Scientist: The target is a bacterial DUF7700 domain-containing protein: MEKQTSSTTKSDPIIIEQAGMRMTVAHRQGVGGTDEGLTFDITTAGSENAGKRILRFDCFYKNPHYHVGPSGGLDAAHKMKEEGVKDSVRWTLTQLKTRFPSMVKEAGYEEIAERIDQQAIADQLTRLEPEILAKY

The starting nanobody, numbered sequentially along its chain, is: QVQLVESGGGLVQAGGSLRLSCTASGRTFSKFVFAWFRQAPGKEREFLATVSRKLGIKYYMDSVKGRFTISRDKGKNTVYLQMDSLKPEDTAVYYCTALRFGEDAQRYWGQGTQVTVSS

Computed backbone of the complex, before any changes:
């Protein structure tokens, strides 16, 4: 008779910091708790202005969407399905690997955008991709 | 808390198929994202595939896409990995996992089942 045993490992959010930004990758529930999925939350990381939204990709199962720029004002989400996106997580990884500075500039953070090392971000995300996908 | 028991491993010839099963004990099967990992001798654990908790959305790593299929049967508290077109490099211990989200998110691991693919 086989003994049942299991082990447990922590599954902390993935955190990447560069150029005064913090990217946090975690599984989250959406507003109201009826949707959920993997999120990529890119925020400012400076001591005085830490935590302000730059970009957020909510790769939710039902309504995947993303936000460009600070929250609170015009918080209209860009709906990924309406833009033809079928694989929200891989699409998001592609955006971050290939045009991250331009999205940060579009979000209104031009000084931060100018400091981004796009190749370094792409390399980090490529190395982390299996761990990121395992959270989905 | 959840405990996971894998079964269905064994010895198979290259090109063959196996179906792994993972039975979850515990009350909250629907609260977990399930995934399969494997670990070959001397290598780090490798993520293979996942299936989401509510909508059954599936993801596969490129090394197994098209050959492996993850699925779940909520009525039997069981997750499956159908492995087709097996290659010697698929030889490994295969682990079922369950991920519970939250502030202290944790991944629960089964004991593993050995798959050996001979040439």
């Amino acid at each position: 008779m086989e003994k049942q045993t299991s082990s447990t490992t922590k599954s902390d959010p993935i955190i990447i910091e560069q150029a005064g930004m913090r990217m946090t990758v975690a599984h989250r529930q959406g507003v109201g708790g009826t949707d959920e999925g993997l999120t990529f939350d890119i925020t400012t990381a400076g001591s005085e202005n830490a935590g302000k939204r730059i970009l957020r990709f909510d790769c939710f199962y039902k309504n995947p969407h993303y936000h460009v720029g600070p929250s609170g004002g015009l918080d209209a989400a860009h709906k990924m399905k309406e833009e033809g996106v079928k694989d929200s997580v891989r699409w998001t990884l592609t955006q971050l690997k290939t045009r991250f500075p331009s999205m940060v500039k579009e979000a209104g953070y031009e000084e931060i955008a100018e400091r981004i090392d796009q190749q370094a971000i792409a390399d980090q995300l490529t190395r982390l991709e299996p761990e990121i996908l395992a959270k989905y | 808390q959840v405990q996971l028991v894998e079964s269905g491993g064994g010895l198979v010839q290259a090109g063959g198929s196996l179906r792994l099963s993972c039975t979850a004990s515990g009350r909250t099967f629907s609260k977990f994202v399930f995934a399969w990992f494997r670990q070959a001798p001397g290598k780090e654990r490798e993520f293979l595939a996942t299936v989401s908790r509510k909508l059954g959305i599936k993801y596969y790593m490129d090394s197994v896409k098209g050959r492996f299929t993850i699925s779940r049967d909520k009525g039997k508290n069981t997750v499956y990995l159908q492995m087709d077109s097996l290659k010697p490099e698929d030889t490994a211990v295969y682990y079922c996992t369950a991920l519970r989200f939250g502030e202290d998110a944790q991944r629960y691991w089964g004991q593993g089942t050995q798959v050996t693919v001979s040439s």

Colleague: All structures and outcomes here are computed predictions, with no binding measurements behind them.

Scientist: The first step mutates the binder with Val33→His, Arg53→Ser and Tyr108→Asn. How should it rank against the reference, our best design so far?

Colleague: Below it in predicted binding, so the starting design stays. CDR2's Arg53 forms a salt bridge with target Glu36 that serine cannot make, while Val33 and Tyr108 only graze the target. The variant has no reliable pose, leaving the cause uncertain.

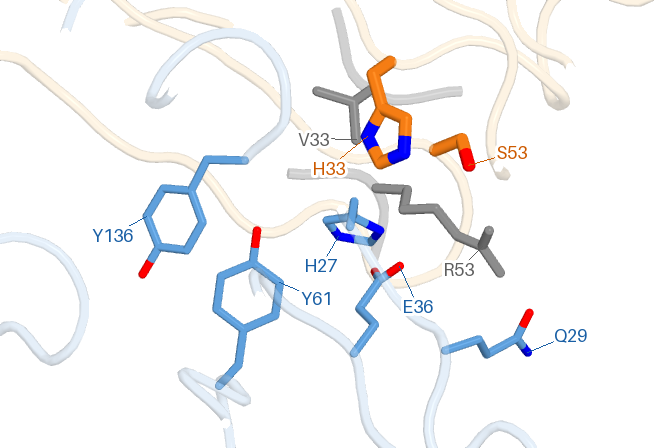
Val33→His and Arg53→Ser near target Glu36 and Tyr61, with old side chains gray, new ones orange and target residues blue. Only one of the repeated predictions is pictured each time, with dashes for its possible hydrogen bonds; a bond that most other predictions lack is treated as absent in the text.

Scientist: What do Ser52→Pro and Ala105→Gln do to affinity?

Colleague: They raise predicted affinity greatly, giving a new reference. In CDR2, Pro52 keeps serine's contact with target Tyr61 and adds Tyr136; proline rings often sit well against aromatics. In CDR3, Gln105 retains the backbone hydrogen bond to target Ser11 and adds a bond to the backbone of His27. Either mutation, or both, could be responsible.

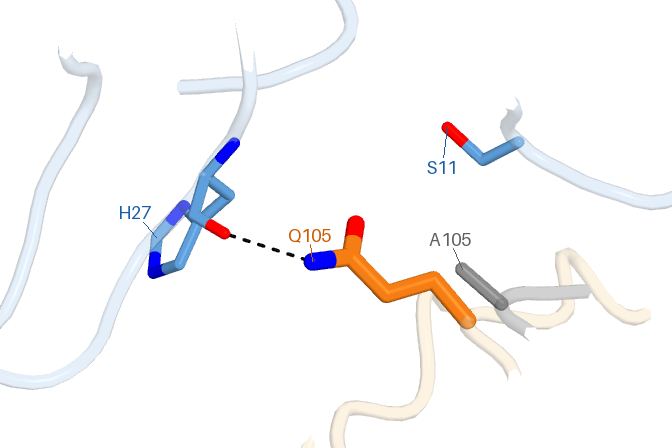
Ala105→Gln with target Ser11 and His27.

Scientist: Suppose we introduce Val33→Ser, Lys54→Val and Gly56→Asp. What happens?

Colleague: Binding would probably weaken, so the reference stays. CDR1's Ser33 largely gives up valine's packing on target Tyr136, and Asp56 loses glycine's faint contacts. Val54 does settle against target Tyr61, but binder Tyr59 loses a hydrogen bond to the backbone of target Val89.

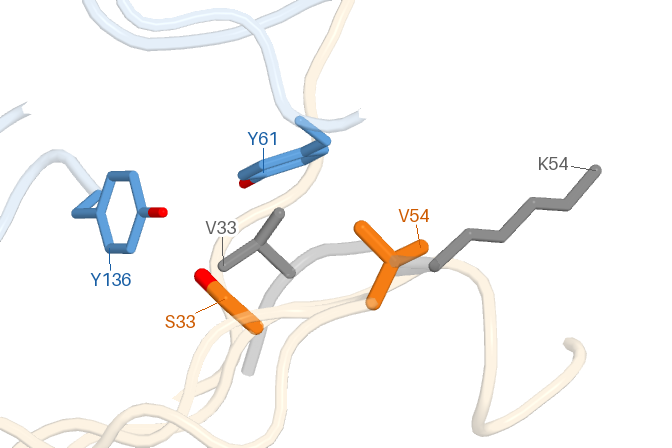
Val33→Ser and Lys54→Val with target Tyr61 and Tyr136.

Scientist: Do Pro52→Leu, Leu55→Tyr and Ile57→Val weaken or strengthen the association?

Colleague: They weaken it sharply in the prediction and are dropped. The original CDR2 residues rest against the target: Pro52 on Tyr61 and Tyr136, Leu55 on Lys62, and Ile57 on Asp87. Reshaping all three may spoil the fit, though no dependable pose shows how.

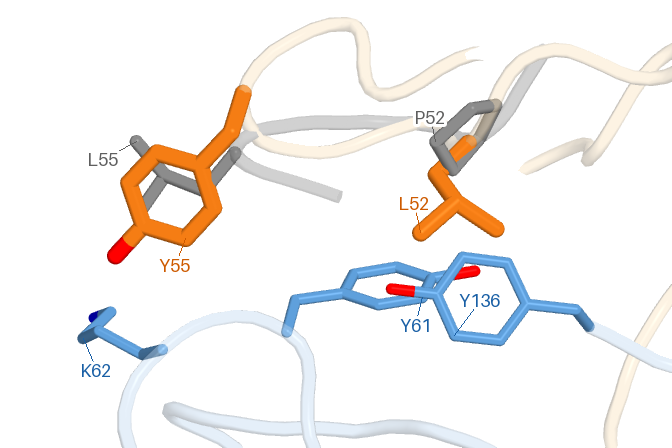
Pro52→Leu and Leu55→Tyr overlaid on the reference pose, with target Tyr61, Lys62 and Tyr136.

Scientist: Where should Phe101→Gly with Arg107→Tyr rank?

Colleague: Far below the reference in predicted binding, so neither is kept. Glycine removes the CDR3 ring that lies against target His27. Tyr107 preserves backbone pairing with target Thr9 and touches Ser11, but loses arginine's hydrogen bond to the backbone of Ala134. Both losses could matter.

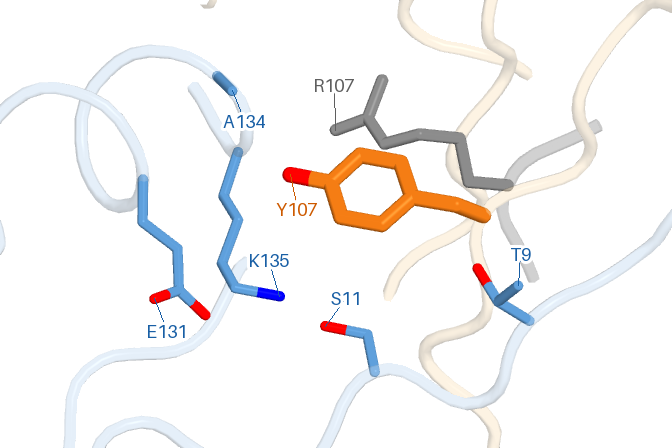
Arg107→Tyr with target Thr9, Ser11 and Ala134.

Scientist: What do Lys31→Arg, Val33→Ser and Gln106→Leu do to affinity?

Colleague: They raise predicted affinity, and this becomes the reference. Ser33 now hydrogen-bonds to the backbone of target Tyr136. Leu106 lies against target Lys10, whose long carbon stem suits a nonpolar partner, whereas glutamine only brushed the strand. Position 31 has no stable contact before or after, but binder Lys54 gains a salt bridge to target Glu36. Ser33 also appeared in a losing variant, so its value may depend on its neighbours.

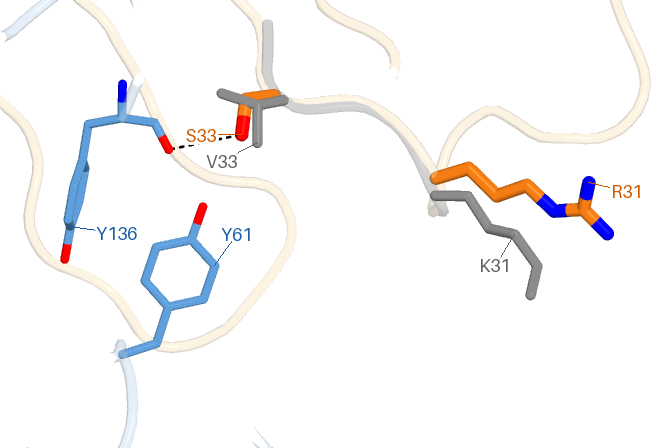
Val33→Ser and Lys31→Arg with target Tyr61 and Tyr136.

Scientist: Suppose Ile57→His, Phe101→Trp and Arg107→Ser come next?

Colleague: Binding would probably weaken a great deal, and the reference stands. The mutations alter contacts with target Asp87, His27 and Ala134, respectively. Serine is probably too short to replace arginine's bond, and tryptophan may crowd His27, but no trustworthy pose is available to check.

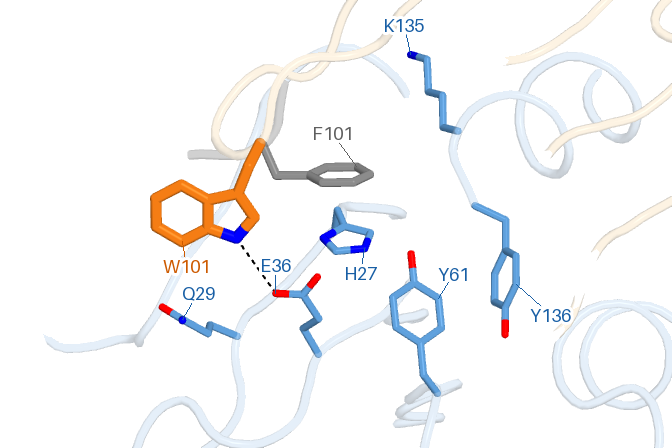
Phe101→Trp with target His27, Gln29 and Glu36.

Scientist: Do Lys54→Val and Ile57→Gln strengthen or weaken the association?

Colleague: The predicted association is much weaker, so both are discarded. Val54 still meets target Tyr61, but without a charge it forfeits the Glu36 salt bridge. Gln57 contacts target Tyr136 instead of Asp87, and binder Tyr59 again loses its bond to target Val89. That suggests the disturbance spreads along CDR2.

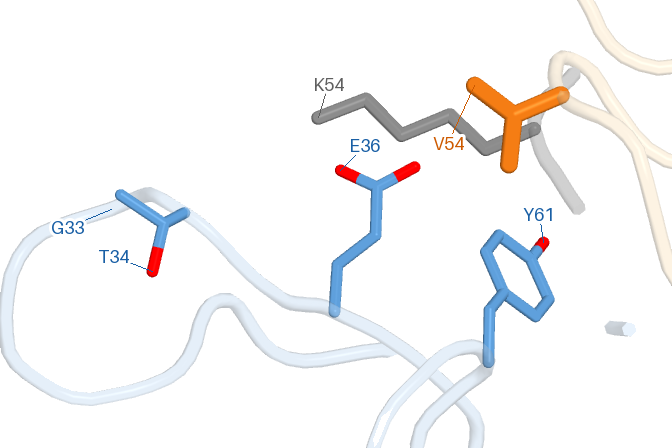
Lys54→Val with target Glu36 and Tyr61.

Scientist: How should Lys54→Val rank when combined with Leu99→Asp and Arg107→Met?

Colleague: Far below the reference in the prediction, so it is set aside. No convincing pose emerges. Valine cannot pair with target Glu36, and methionine lacks arginine's hydrogen-bond donors. Leu99 in CDR3 rests against target Lys135; aspartate offers an opposite charge, but may be costly to bury.

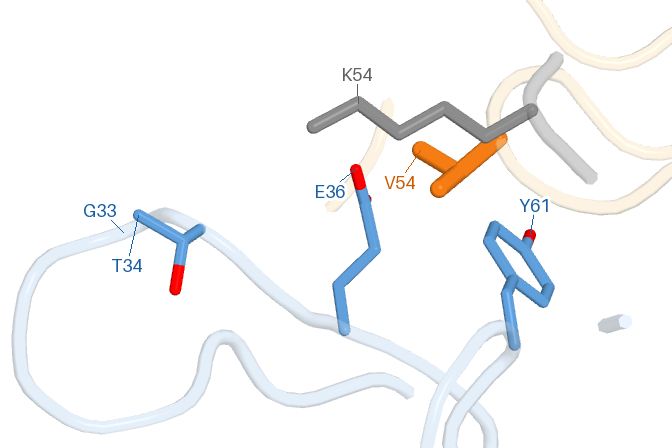
Lys54→Val overlaid on the reference pose, with target Glu36 and Tyr61.

Scientist: What happens to affinity with Arg53→Pro, Leu55→Gly and Glu103→Arg?

Colleague: Predicted affinity rises, and all three join the reference. Pro53 trades arginine's salt bridge with target Glu36 for packing on Tyr61. Binder Lys54 loses its bridge too, so neither seems essential. Position 55 still only skims target Tyr61, position 103 remains without lasting contact, and binder Gln105 gains packing on target His27. Proline and glycine may favor a useful loop shape, though their effects aren't separated from arginine's.

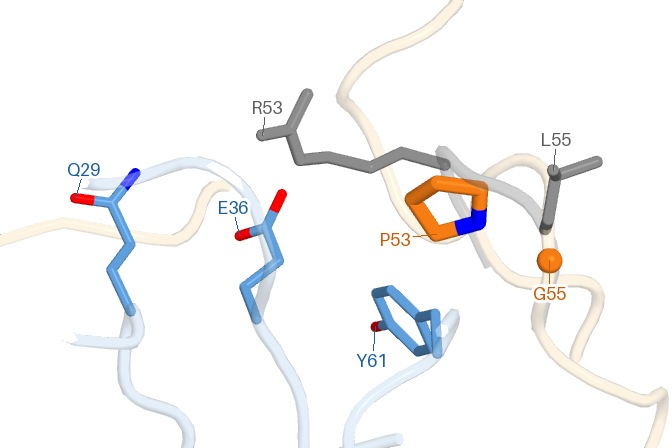
Arg53→Pro and Leu55→Gly with target Gln29, Glu36 and Tyr61.

Scientist: Suppose we try Ile57→Phe, Tyr59→His and Phe101→Gln?

Colleague: Binding would probably fall steeply, so the reference is unchanged. CDR2's Tyr59 hydrogen-bonds to target Asp87 and nestles among Val89, Arg90, Leu133 and Tyr136, a space histidine may fill poorly. The other mutations replace residues lying against target Asp87 and His27. With the variant's pose unresolved, these are only possible causes.

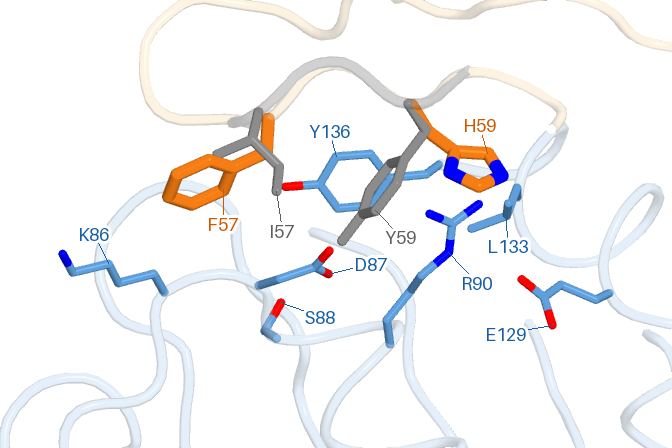
Tyr59→His and Ile57→Phe overlaid on the reference pose, with target Asp87, Arg90, Leu133 and Tyr136.

Scientist: Do Gly55→Arg and Arg107→Pro weaken or strengthen the association?

Colleague: They are predicted to weaken it severely and aren't retained. There is no credible pose, but proline lacks the backbone NH used in strand pairing, which could disrupt the bond to target Thr9. It also cannot replace arginine's bond to target Ala134. Arg55, replacing a glycine that hardly touches the target, might strain CDR2.

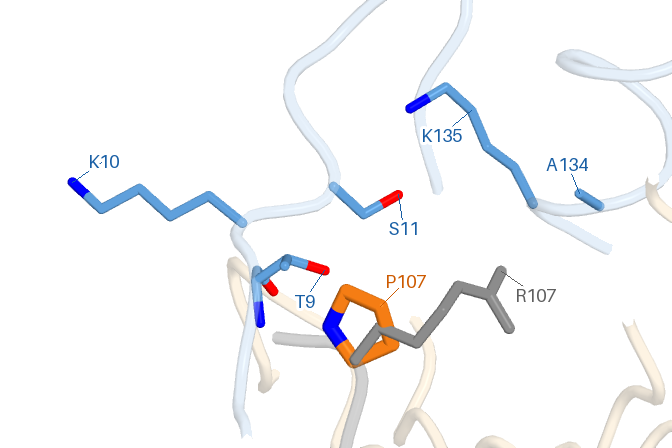
Arg107→Pro overlaid on the reference pose, with target Thr9, Ser11 and Ala134.

Scientist: Where should Pro52→Ser with Gln105→Gly rank?

Colleague: Far below the reference in predicted binding, so we keep the originals. Ser52 holds target Tyr61 but lets go of Tyr136. Gly105 retains the backbone bond to target Ser11 while losing both bonding and packing with His27. This roughly reverses the second step, supporting the value of Pro52 and Gln105 as a pair.

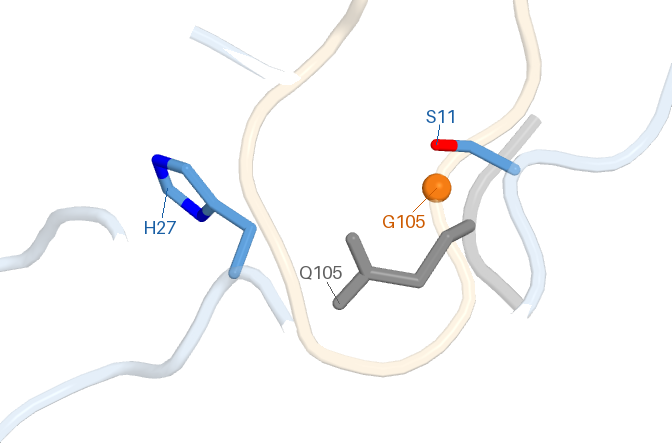
Gln105→Gly with target Ser11 and His27.

Scientist: What do Pro52→Trp and Pro53→Arg do to affinity?

Colleague: They lower predicted affinity substantially and are left out. Trp52 adds target Glu36 and Gly37 to proline's contacts, and Arg53 swaps Tyr61 packing for the Glu36 salt bridge. However, binder Ile57 loses its packing on target Asp87 and its backbone bond to Tyr136. Perhaps the bulkier, less constrained loop sits poorly despite its new contacts.

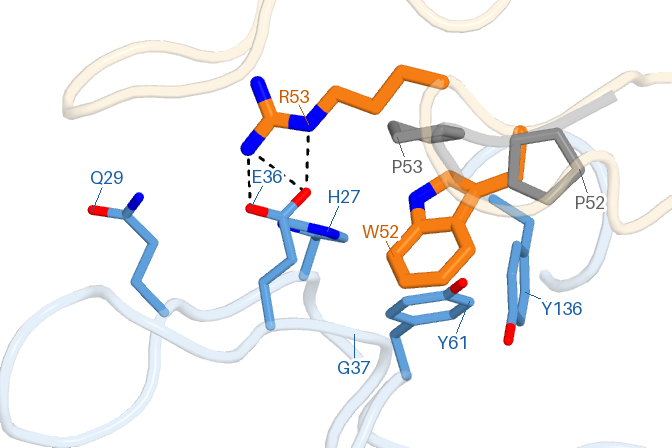
Pro52→Trp and Pro53→Arg with target Glu36, Gly37, Tyr61 and Tyr136.

Scientist: Suppose Pro53→Trp and Gln105→Leu are introduced?

Colleague: Binding would probably be much weaker, and the reference holds. Leucine lacks the amide that lets glutamine bond to the backbone of target His27, and tryptophan may not fit where proline meets target Tyr61. The pose is too uncertain to confirm either idea.

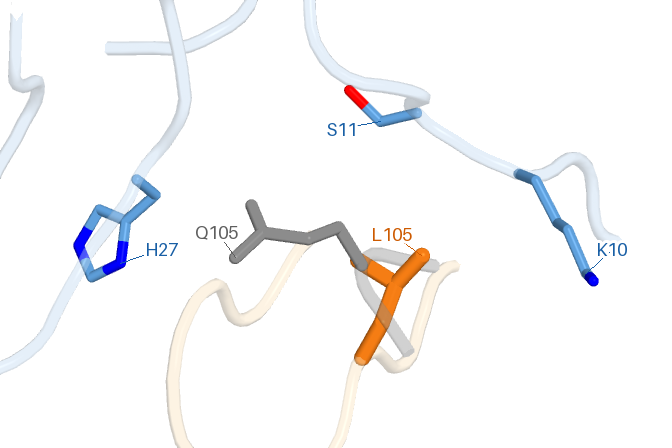
Gln105→Leu overlaid on the reference pose, with target Lys10, Ser11 and His27.

Scientist: Is the association stronger or weaker with Pro53→Ile, Gly56→Arg and Arg107→Tyr?

Colleague: Much weaker in the prediction, with no reliable pose, so none carries forward. Isoleucine removes the ring resting on target Tyr61, and Arg56 adds bulk where glycine just brushes Tyr61 and Tyr136. Tyr107 previously lost the bond to target Ala134, which could recur here.

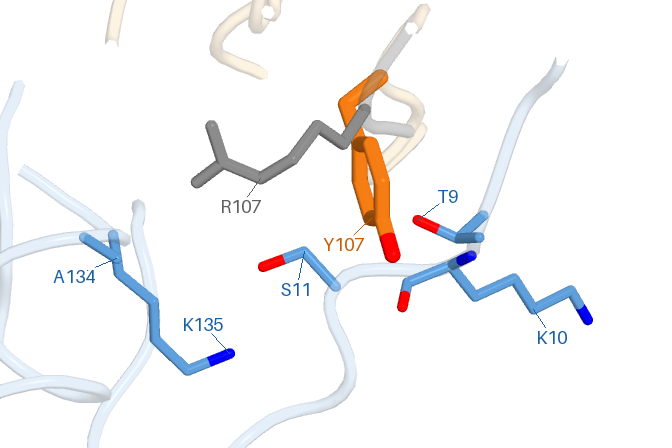
Arg107→Tyr overlaid on the reference pose, with target Thr9, Ser11 and Ala134.

Scientist: How should Tyr59→Gly, Phe101→Arg and Leu106→Ile rank?

Colleague: Below the reference in predicted binding, so they aren't adopted. Gly59 loses tyrosine's whole network around target Asp87 and Leu133. Arg101 keeps contact with target His27 and adds a Glu36 salt bridge, while Ile106 covers target Thr8 and Lys10 as leucine does. The missing tyrosine is a plausible cause, although binder Gln105 also loses its bond to target His27.

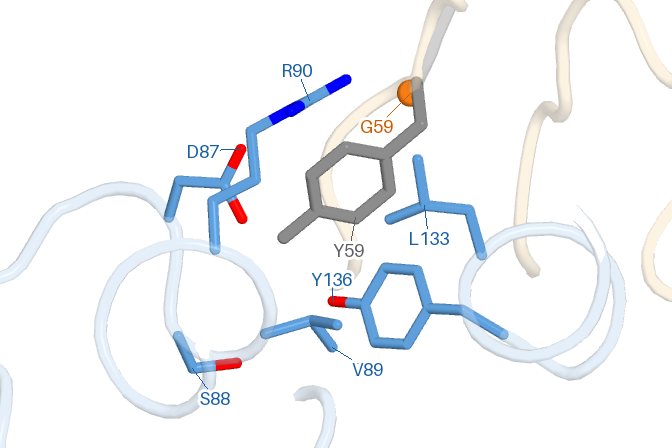
Tyr59→Gly with target Asp87, Val89, Arg90, Leu133 and Tyr136.

Scientist: What do Ser33→Pro, Pro52→Asn and Tyr59→Lys do to affinity?

Colleague: They lower predicted affinity drastically, leaving the reference in place. All three original residues contact target Tyr136. Proline removes serine's hydroxyl, asparagine replaces a nonpolar ring, and lysine could bring positive charge near target Arg90. Without a settled pose, their shares are unknown.

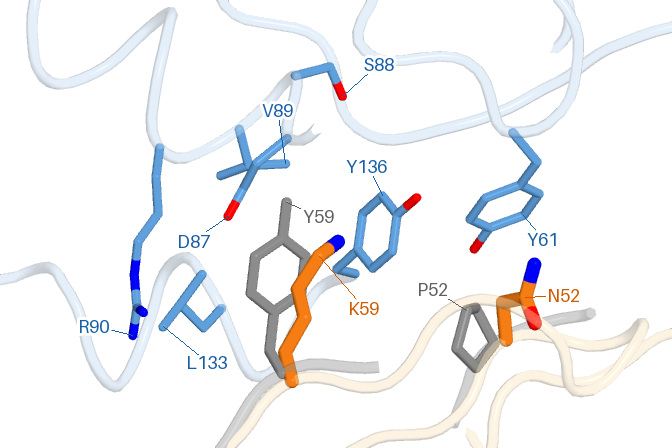
Tyr59→Lys and Pro52→Asn overlaid on the reference pose, with target Tyr61, Asp87, Arg90 and Tyr136.

Scientist: Which design is best overall?

Colleague: The one from step ten, with a confidently modelled interface and far better predicted binding than the start. It carries Lys31→Arg, Val33→Ser, Ser52→Pro, Arg53→Pro, Leu55→Gly, Glu103→Arg, Ala105→Gln and Gln106→Leu: QVQLVESGGGLVQAGGSLRLSCTASGRTFSRFSFAWFRQAPGKEREFLATVPPKGGIKYYMDSVKGRFTISRDKGKNTVYLQMDSLKPEDTAVYYCTALRFGRDQLRYWGQGTQVTVSS

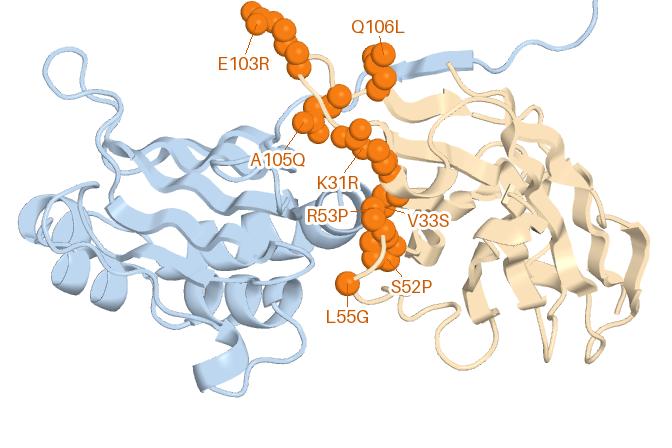
The final complex, with the target pale blue, the binder pale orange and side chains that differ from the start as orange spheres.

Scientist: So what does this target want from a binder?

Colleague: The predictions favor backbone pairing along the target's N-terminal strand, with binder Gln105, Arg107 and framework Trp109 meeting Ser11, Thr9 and Ser7, respectively. They also favor long hydrogen-bond donors: Gln105 for the backbone of target His27, and Arg107 for that of Ala134. Nonpolar binder residues add packing, Phe101 on target His27, Leu106 on Lys10 and Leu99 on Lys135.

Around target Tyr61 and Tyr136, they favor compact prolines at binder positions 52 and 53, with a small hydroxyl at 33. Binder Ile57 and aromatic Tyr59 cover target Asp87 and its surroundings, while framework Phe47 rests on the C-terminal helix.

Because mutations came in groups, individual preferences remain inferences. Still, the predictions argue against replacing binder Ile57, Tyr59, Phe101 or Arg107, putting bulky residues at 52 or 53, or sacrificing packing for a salt bridge to target Glu36.